# Editing an antibody Fv against a PE family protein

The target is a PE family protein from Amycolatopsis sacchari, or possibly one domain of it. The site is a largely helical surface of mixed charged and nonpolar residues, together with the C-terminal tail.

Target sequence: MSDTAEYYTKLRDRAAKLAQSLDDAVVALAVTHIDVEEIGKGDIGDEAEMSETSLEDLRRCVANAAFHVRMAEQINNSYLRDLSGYLENLGLDVTRASSGRAG

Starting antibody Fv: VH: EVQLVESGGALVQPGRSLRLSCAASGFTFGDRAEHWVRQAPGKGLEWVSGIRVVTGETGYADSVKGRFTISRDNAKNSLYLQVNSLRAEDTALYYCVKENSPTLDPGGGVGYNTYWGQGTLVTVSS VL: DIVMTQFPLSLPVTPGEPASISCRSSQSFLYNKVYALLDWYLQKPGQSPQLLIYLISVRASGVPDRFSGSGSGTDFTLKISRVEAEDVGVYYCMQSSEGLTFGQGTRLEIK

Here is the predicted structure of the unmutated complex.
């Protein structure tokens, strides 16, 4: 493998790890959004309070974070596709190991 | 609108091979993963294999590991399943499944869906 | 391996009445050690499966609000507040936290 090909392989592998981290973040933010919605609907009880203003701020913060994570995901996915295409044109297509489990 | 069309199913004898294809058309907002899910006649759904669109990471059910291979052709926006050493228990309708990444709109809720084709039938019979 | 078990397997209902379907996993399944990714699907007669509920409780686009999901740990429930004739079909739970695993299905029929 040439030094140039090795360099682009490293970049592709780092972009793939970032892609997984961003997907994990999107899932976490979606779950947090659901948690916030449940808090706003639930009987919070007399002793444990969160104001409607605080819930609205948290909801907006989660939505804004999700928007920016999605933007980063889109940019990184495009970068990853470009890197993978370059390596495929060189005949260097490295398939990642299986991550799925049997159902 | 996303549409998925599977092909390549046939009636074959045990030990033979087939290549299943899935052509996707329409525009999707974000691609997360693509899967093959099968359904034996009169039975339930069984996940067979999946591939992460961006990273290319693959997964297989234990019942098909070593015999089936999932792959994508990015240029053709197509998904494939190479099914080798077919057995009677592989007889099923094979669905192509595409899932989007979850989205959160600033003023809205969570968006997520999966899209299924109509399936392609593989029958393994002596 | 995670096994998803549904009950009942057959559920005859009178239109307008509520229905409840349970899904139980053989063990806890947590994505990133925190999140149970549990979905519900409906397969109407002669059709491909369609997503009803994802992330335990979130309705997919176009799904009527008479459908609701809940649960935690290993026990999950799909409820239909008032069954309609169009709800006939087979309901599957599915976990996607650790691989993908479907339940065996619950056939909902009109009495």
């Amino acid at each position: 493998m040439s030094d140039t090909a090795e360099y682009y392989t490293k970049l592709r592998d780092r972009a793939a790890k970032l892609a997984q981290s961003l997907d994990d973040a999107v899932v976490a933010l979606a779950v947090t959004h659901i948690d916030v919605e449940e808090i706003g609907k639930g009987d919070i009880g007399d002793e444990a309070e969160m104001s409607e203003t605080s819930l609205e701020d948290l909801r907006r913060c989660v939505a804004n974070a999700a928007f920016h994570v999605r933007m980063a995901e889109q940019i990184n996915n495009s970068y990853l596709r470009d890197l993978s295409g370059y390596l495929e044109n060189l005949g260097l297509d490295v398939t990642r190991a299986s991550s799925g489990r049997a159902g | 609108e996303v549409q998925l069309v599977e092909s390549g199913g046939a009636l074959v004898q045990p030990g033979r091979s087939l290549r299943l294809s899935c052509a996707a058309s329409g525009f999707t907002f974000g691609d997360r993963a693509e899967h093959w899910v099968r359904q034996a006649p009169g039975k339930g759904l069984e996940w067979v294999s999946g591939i992460r669109v961006v990273t290319g990471e693959t997964g297989y059910a234990d019942s098909v590991k070593g015999r089936f291979t999932i792959s994508r052709d990015n240029a053709k926006n197509s998904l494939y399943l190479q099914v080798n050493s077919l057995r009677a228990e592989d007889t099923a309708l094979y669905y192509c499944v595409k899932e989007n990444s979850p989205t959160l709109d600033p003023g809205g809720g969570v968006g997520y869906n999966t899209y299924w084709g109509q399936g392609t039938l593989v029958t393994v019979s002596s | 391996d995670i096994v998803m078990t549904q009950f009942p397997l057959s559920l005859p209902v009178t239109p307008g009445e509520p229905a409840s379907i349970s899904c139980r996993s053989s063990q806890s399944f947590l994505y990133n050690k925190v999140y149970a990714l549990l979905d519900w699907y409906l397969q109407k007669p002669g059709q491909s499966p369609q997503l009803l509920i994802y992330l335990i409780s979130v309705r997919a686009s176009g799904v009527p609000d008479r459908f609701s999901g809940s649960g935690s740990g290993t026990d999950f429930t799909l409820k239909i507040s008032r069954v309609e004739a169009e709800d006939v079909g087979v309901y599957y739970c599915m976990q996607s936290s650790e691989g993908l695993t479907f339940g065996q299905g619950t056939r909902l029929e009109i009495k």

Residues are numbered sequentially along each chain, not by an antibody convention. Nothing here is measured in the laboratory: the structures are computed, and so is the effect of every edit. Each trial modifies the current lead, the best design up to that point, and is compared with it.

## 1. Heavy-chain S101R and T103E

In heavy-chain CDR-H3, S101 only grazes the target's D23, R70 and E73, while T103 rests against R70. The double variant is predicted to bind the target better and becomes the current lead.

The new arginine forms salt bridges with target D23 and E73 and lies against V26 and V27. The glutamate pairs with R70 and also touches V26. Charge complementarity probably explains the gain, though the two contributions cannot be separated.

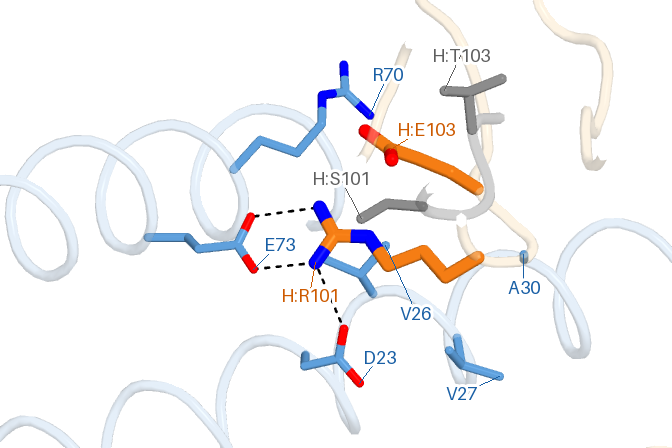
Heavy-chain S101R and T103E near target D23, V26, V27, R70 and E73, with the old binder laid onto the new pose, old side chains gray, new ones orange and target residues blue. Dashes in these pictures mark polar contacts in a single prediction; some don't hold up in repeat predictions, and the text doesn't count them.

## 2. Heavy-chain V54D and L104F

Heavy-chain V54, in CDR-H2, contacts target N77. In CDR-H3, L104 sits among target H33, V62, A63 and A66, its backbone hydrogen-bonded to R70. These edits yield a binder modelled to grip far less firmly than the current lead.

The pose shifts. The aspartate makes only glancing contacts, the phenylalanine settles against target V26, L29, A30, H33 and A66, and heavy-chain R101 leaves V26 and V27. The ring may be too bulky, or the added charge unwelcome.

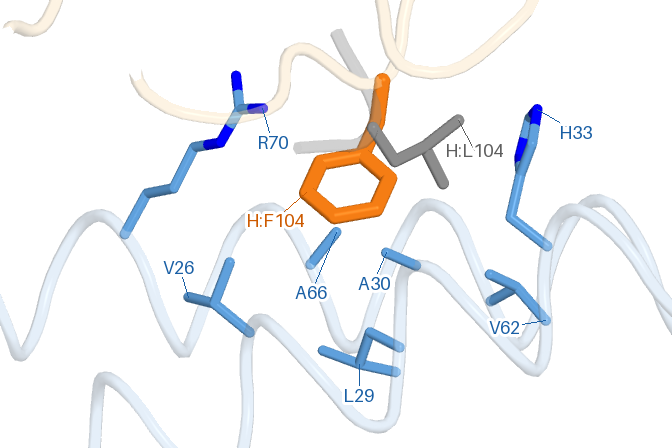
Heavy-chain L104F among target V26, L29, A30, H33, V62, A66 and R70.

## 3. Heavy-chain E99Q

Heavy-chain E99, in CDR-H3, has no stable contact with the target. The E99Q variant is expected to bind more strongly and is carried forward.

The glutamine makes no lasting contact either, so any effect is indirect. Heavy-chain R52, E57 and T58 gain contacts with the target's tail, while a few nonpolar contacts lapse elsewhere. Removing a negative charge may help against an acidic surface, but the contacts do not establish this.

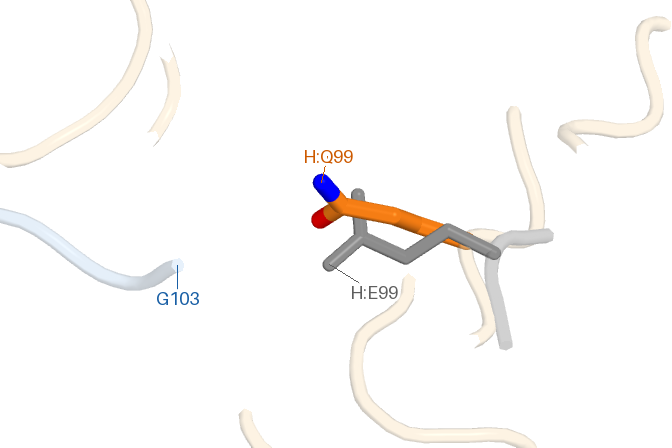
Heavy-chain E99Q, shown with target G103.

## 4. Heavy-chain T58L and L104E

Heavy-chain T58, in CDR-H2, forms backbone hydrogen bonds with R96 and S98 of the target's tail, and L104 lies against target H33 and A66. Once both edits are made, the binder is predicted to grip far more loosely than the current lead does.

No reliable pose emerges. Placing a carboxylate in the largely nonpolar site of the leucine is a plausible cause, although this trial alone cannot clear T58L.

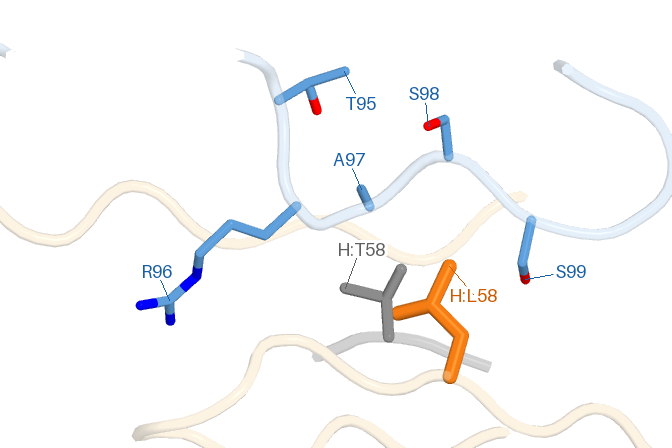
Heavy-chain T58L beside target T95, R96, A97, S98 and S99.

## 5. Heavy-chain T58I, R101G and L104V

Heavy-chain T58 holds the target's tail, R101 bridges target D23 and E73, and L104 contacts H33 and A66. The triple variant is computed to bind much worse.

The valine keeps the leucine's main contacts, but the isoleucine only brushes target A97 and the glycine has no stable partner. Losing the arginine's salt bridges is a likely cost, possibly compounded by the other edits.

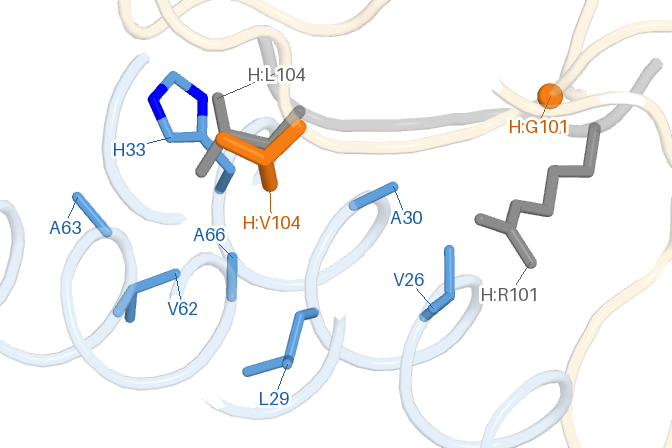
Heavy-chain L104V and R101G with target V26, L29, A30, H33, V62, A63 and A66.

## 6. Heavy-chain R52T and R101Y

Heavy-chain R52, in CDR-H2, pairs with target D23 and hydrogen-bonds to the backbone of G103. Heavy-chain R101 shares D23 and also reaches E73. Replacing both yields a binder expected to hold the target far less firmly.

The complex cannot be placed with confidence. Neither threonine nor tyrosine is positively charged, so the target's acidic pair presumably loses much of its compensation.

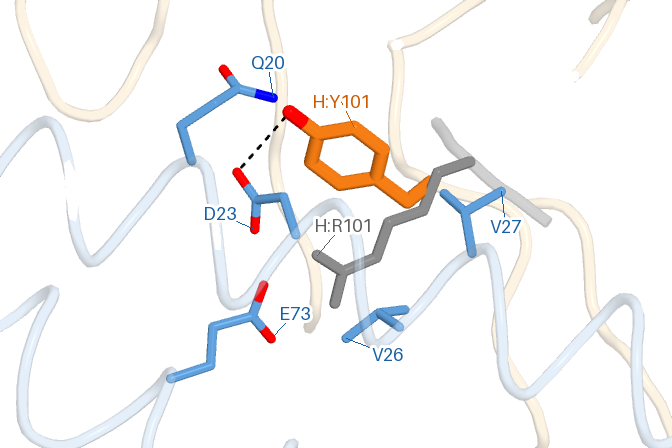
Heavy-chain R101Y with target Q20, D23, V26, V27 and E73.

## 7. Heavy-chain G59R and V110E

Heavy-chain G59, in CDR-H2, skims target G100, R101 and A102. In CDR-H3, V110 nestles against target A30, H33 and I34. The predicted binding of this variant is much weaker.

Again there is no dependable pose. The glutamate would bring charge onto a mostly hydrophobic patch, and the arginine could crowd the tail or repel the target's R101. Either might be responsible.

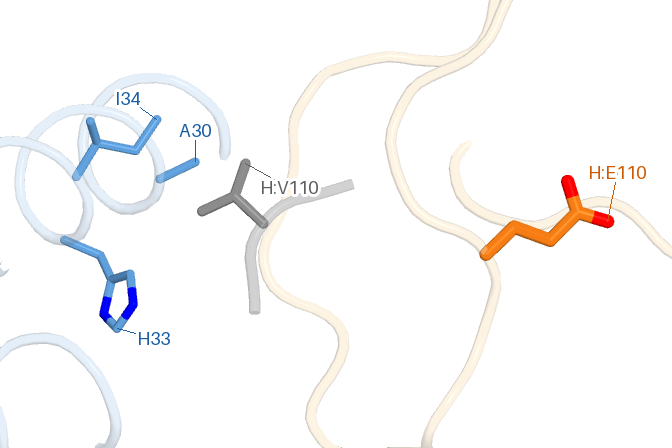
Heavy-chain V110E with target A30, H33 and I34, the variant laid onto the earlier design's pose.

## 8. Heavy-chain V54L and E103K

Heavy-chain V54 touches target N77, and E103 lies against target V26 and R70. With both edits in place, the modelled grip is far looser than that of the current lead.

The leucine retains N77, whereas the lysine puts a positive charge next to target R70. Repulsion is the likelier explanation, though V54L is not tested alone.

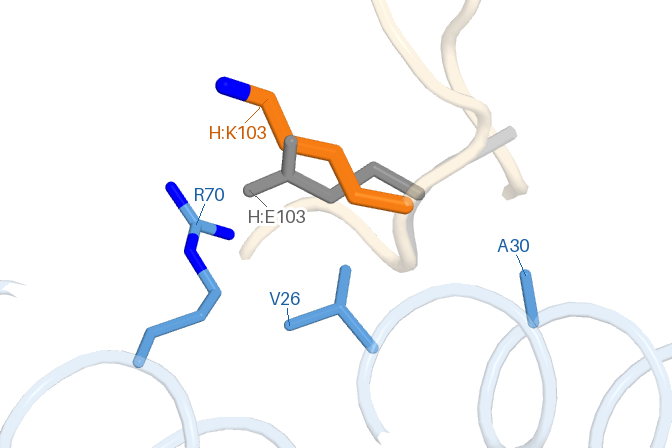
Heavy-chain E103K beside target V26, A30 and R70.

## 9. Light-chain N32H, L55F and G99A

Light-chain N32 (CDR-L1) contacts target D24, L55 (CDR-L2) contacts V31, and G99 (CDR-L3) lightly touches the target's R101 and A102. The variant is predicted to bind far worse.

The histidine adds a hydrogen bond to target D24 and the phenylalanine extends to I34, while the alanine loses touch with the tail. Heavy-chain Y60 and E103 also give up contacts. These mixed changes do not explain so large a drop.

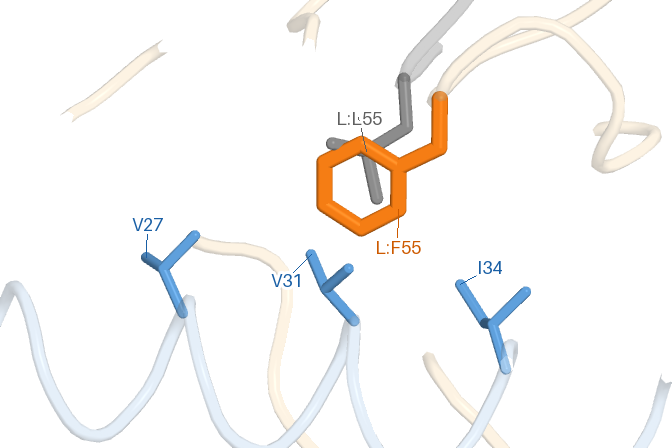
Light-chain L55F against target V27, V31 and I34.

## 10. Heavy-chain V54I, R101S and G111Q

Heavy-chain V54 rests on target N77, R101 links target D23 and E73, and G111, in CDR-H3, has no regular partner. The edits yield a binder with a much weaker computed grip.

The isoleucine keeps N77 and the glutamine remains unengaged. The serine scarcely reaches D23, so the missing salt bridges are the most visible candidate for the loss.

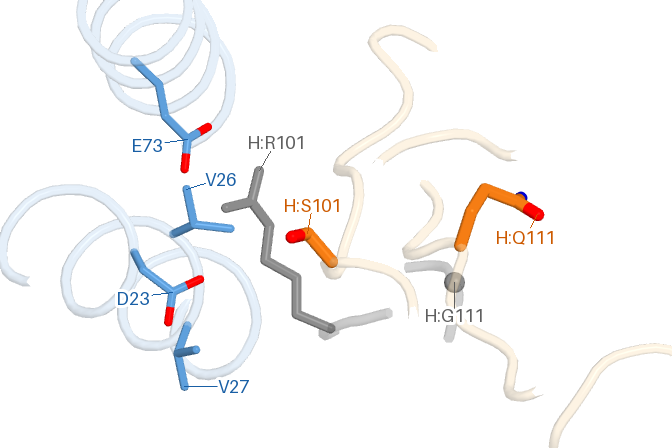
Heavy-chain R101S and G111Q with target D23, V26, V27 and E73.

## 11. Light-chain Y35R

Light-chain Y35, in CDR-L1, lies across target V27, A28 and V31. The Y35R variant is expected to bind about as strongly as the current lead, and is not retained.

The arginine keeps V31 and forms salt bridges with target D35 and E38. These may simply offset the loss of aromatic packing and of some heavy-chain hydrogen bonds to the tail.

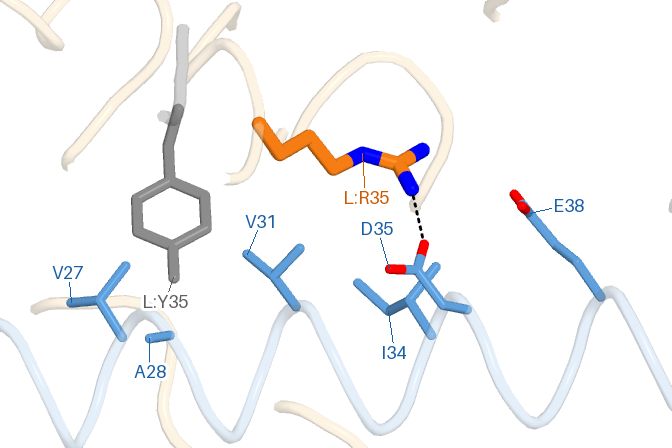
Light-chain Y35R with target V27, A28, V31, I34, D35 and E38.

## 12. Heavy-chain T58L and light-chain L37M

Heavy-chain T58 hydrogen-bonds to target R96 and S98, and light-chain L37, in CDR-L1, just reaches target V27. Once these edits are made, the binder is predicted to grip about as tightly as the current lead, which stays unchanged.

The new leucine only skirts the tail, and the methionine makes no stable contact. Those hydrogen bonds therefore appear dispensable, which points to L104E as the main liability in trial 4.

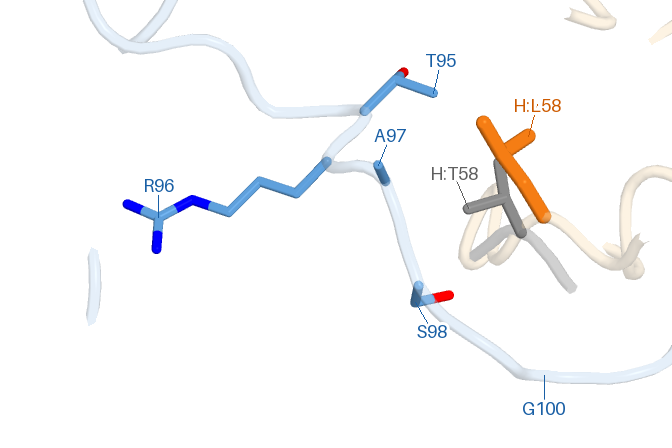
Heavy-chain T58L beside target T95, R96, A97, S98 and G100.

## 13. Light-chain V34R, Y35R and I56V

Light-chain V34 (CDR-L1) and I56 (CDR-L2) have no lasting target contacts, while Y35 covers target V27, A28 and V31. The triple variant binds better in the prediction and becomes the current lead.

Light-chain R34 pairs with target E38 and touches I44, R35 bridges D35 and E38, and N32 gains a hydrogen bond to D35. The new valine stays unengaged. Since Y35R alone is neutral, the gain plausibly comes from V34R or from both arginines together, although I56V cannot be excluded.

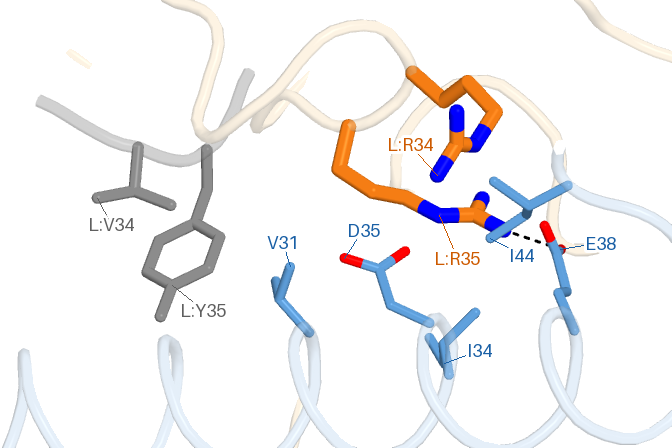
Light-chain V34R and Y35R with target V31, I34, D35, E38 and I44, the old binder laid onto the new pose.

## 14. Light-chain L55R

Light-chain L55 sits against target V31. L55R yields a binder that is modelled to grip far less firmly than the current lead.

The arginine still touches V31 but finds no salt bridge, and the pose shifts, drawing heavy-chain V54 away from target N77. An unpaired charge at a hydrophobic contact is the probable cause.

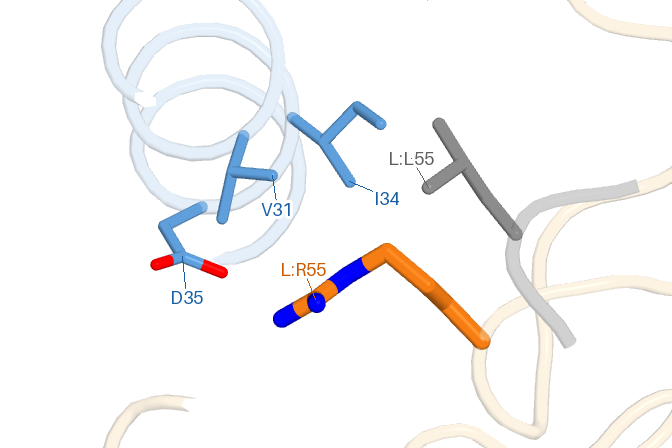
Light-chain L55R near target V31, I34 and D35.

## 15. Heavy-chain R101S

Heavy-chain R101 pairs with target D23 and E73 and lies along V26 and V27. The R101S variant is expected to bind less strongly.

The serine keeps only a hydrogen bond to D23, and heavy-chain E103 now sits close to the like-charged target E73. This lone edit supports the arginine's importance, probably both as a bridge and as a counterweight between acids. The loss is smaller than in trial 10, where the accompanying edits or the earlier lead may matter.

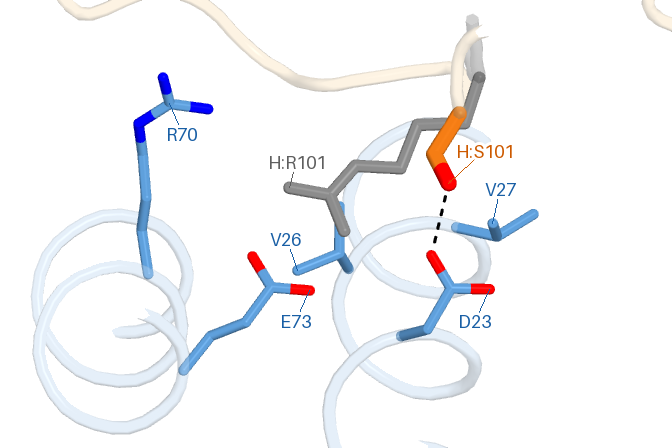
Heavy-chain R101S with target D23, V26, V27, R70 and E73.

## 16. Light-chain G99S

Light-chain G99 makes slight contact with the target's R101 and A102. After G99S, the computed grip is about as tight as before, and the edit is not kept.

The serine grazes the same residues and target G103, suggesting that this peripheral position has room for a small polar group but gains nothing from it.

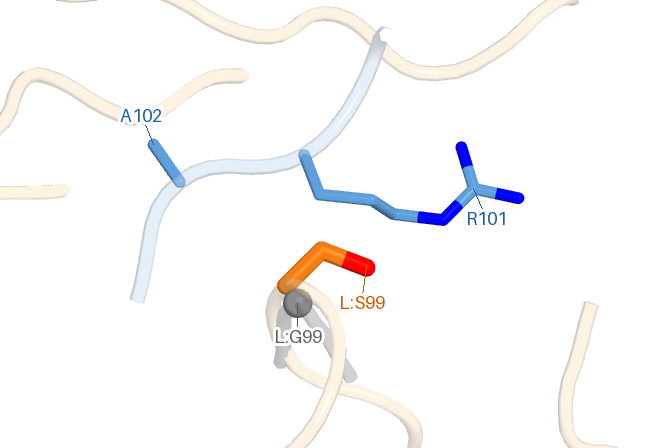
Light-chain G99S near target R101 and A102.

## 17. Heavy-chain R52H

Heavy-chain R52 hydrogen-bonds to target Q20 and pairs with D23. The R52H variant is predicted to bind about as well, leaving the current lead in place.

The histidine only brushes Q20. The lost salt bridge may be redundant, since heavy-chain R32 and R101 also pair with D23.

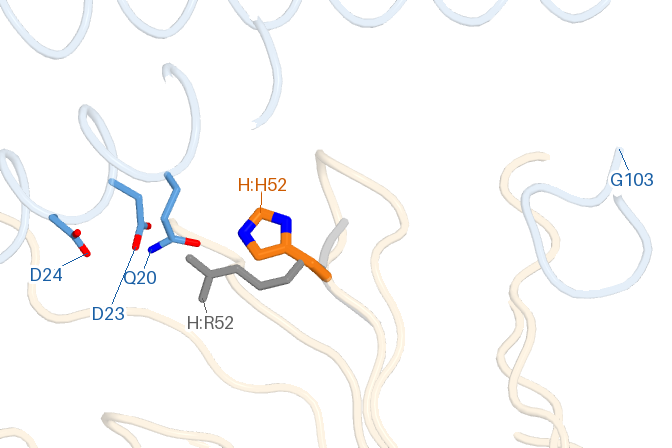
Heavy-chain R52H with target Q20, D23, D24 and G103.

## The best design and what the target favors

The best design comes from trial 13 and carries heavy-chain E99Q, S101R and T103E with light-chain V34R, Y35R and I56V. It is predicted to bind far better than the starting Fv, with moderate confidence in the modelled interface.

Final sequence: VH: EVQLVESGGALVQPGRSLRLSCAASGFTFGDRAEHWVRQAPGKGLEWVSGIRVVTGETGYADSVKGRFTISRDNAKNSLYLQVNSLRAEDTALYYCVKQNRPELDPGGGVGYNTYWGQGTLVTVSS VL: DIVMTQFPLSLPVTPGEPASISCRSSQSFLYNKRRALLDWYLQKPGQSPQLLIYLVSVRASGVPDRFSGSGSGTDFTLKISRVEAEDVGVYYCMQSSEGLTFGQGTRLEIK

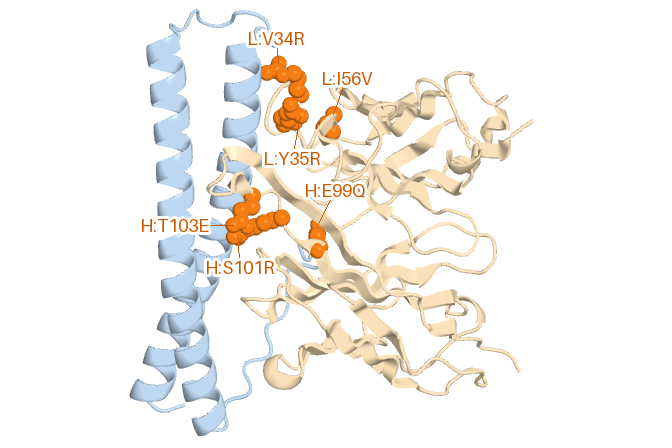
The whole final complex, with the target pale blue, the binder pale orange and side chains that differ from the start as orange spheres.

The predictions favor charges matched to specific partners: arginine at heavy-chain 101 for target D23 and E73, glutamate at heavy-chain 103 for R70, and arginines at light-chain 34 and 35 together for D35 and E38. At heavy-chain 99, which makes no stable contact, they prefer glutamine to glutamate.

Between these charged sites, they favor aliphatic side chains: leucine at heavy-chain 104 against target H33, A63 and A66, valine at heavy-chain 110 against A30, H33 and I34, and leucine at light-chain 55 against V31. Heavy-chain 52 and 58 and light-chain 99 appear more tolerant.

They argue most directly against shortening heavy-chain R101 or placing arginine at light-chain 55. Combined edits also caution against acids at heavy-chain 104 or 110, aromatic rings in place of the two leucines, and a positive charge facing target R70.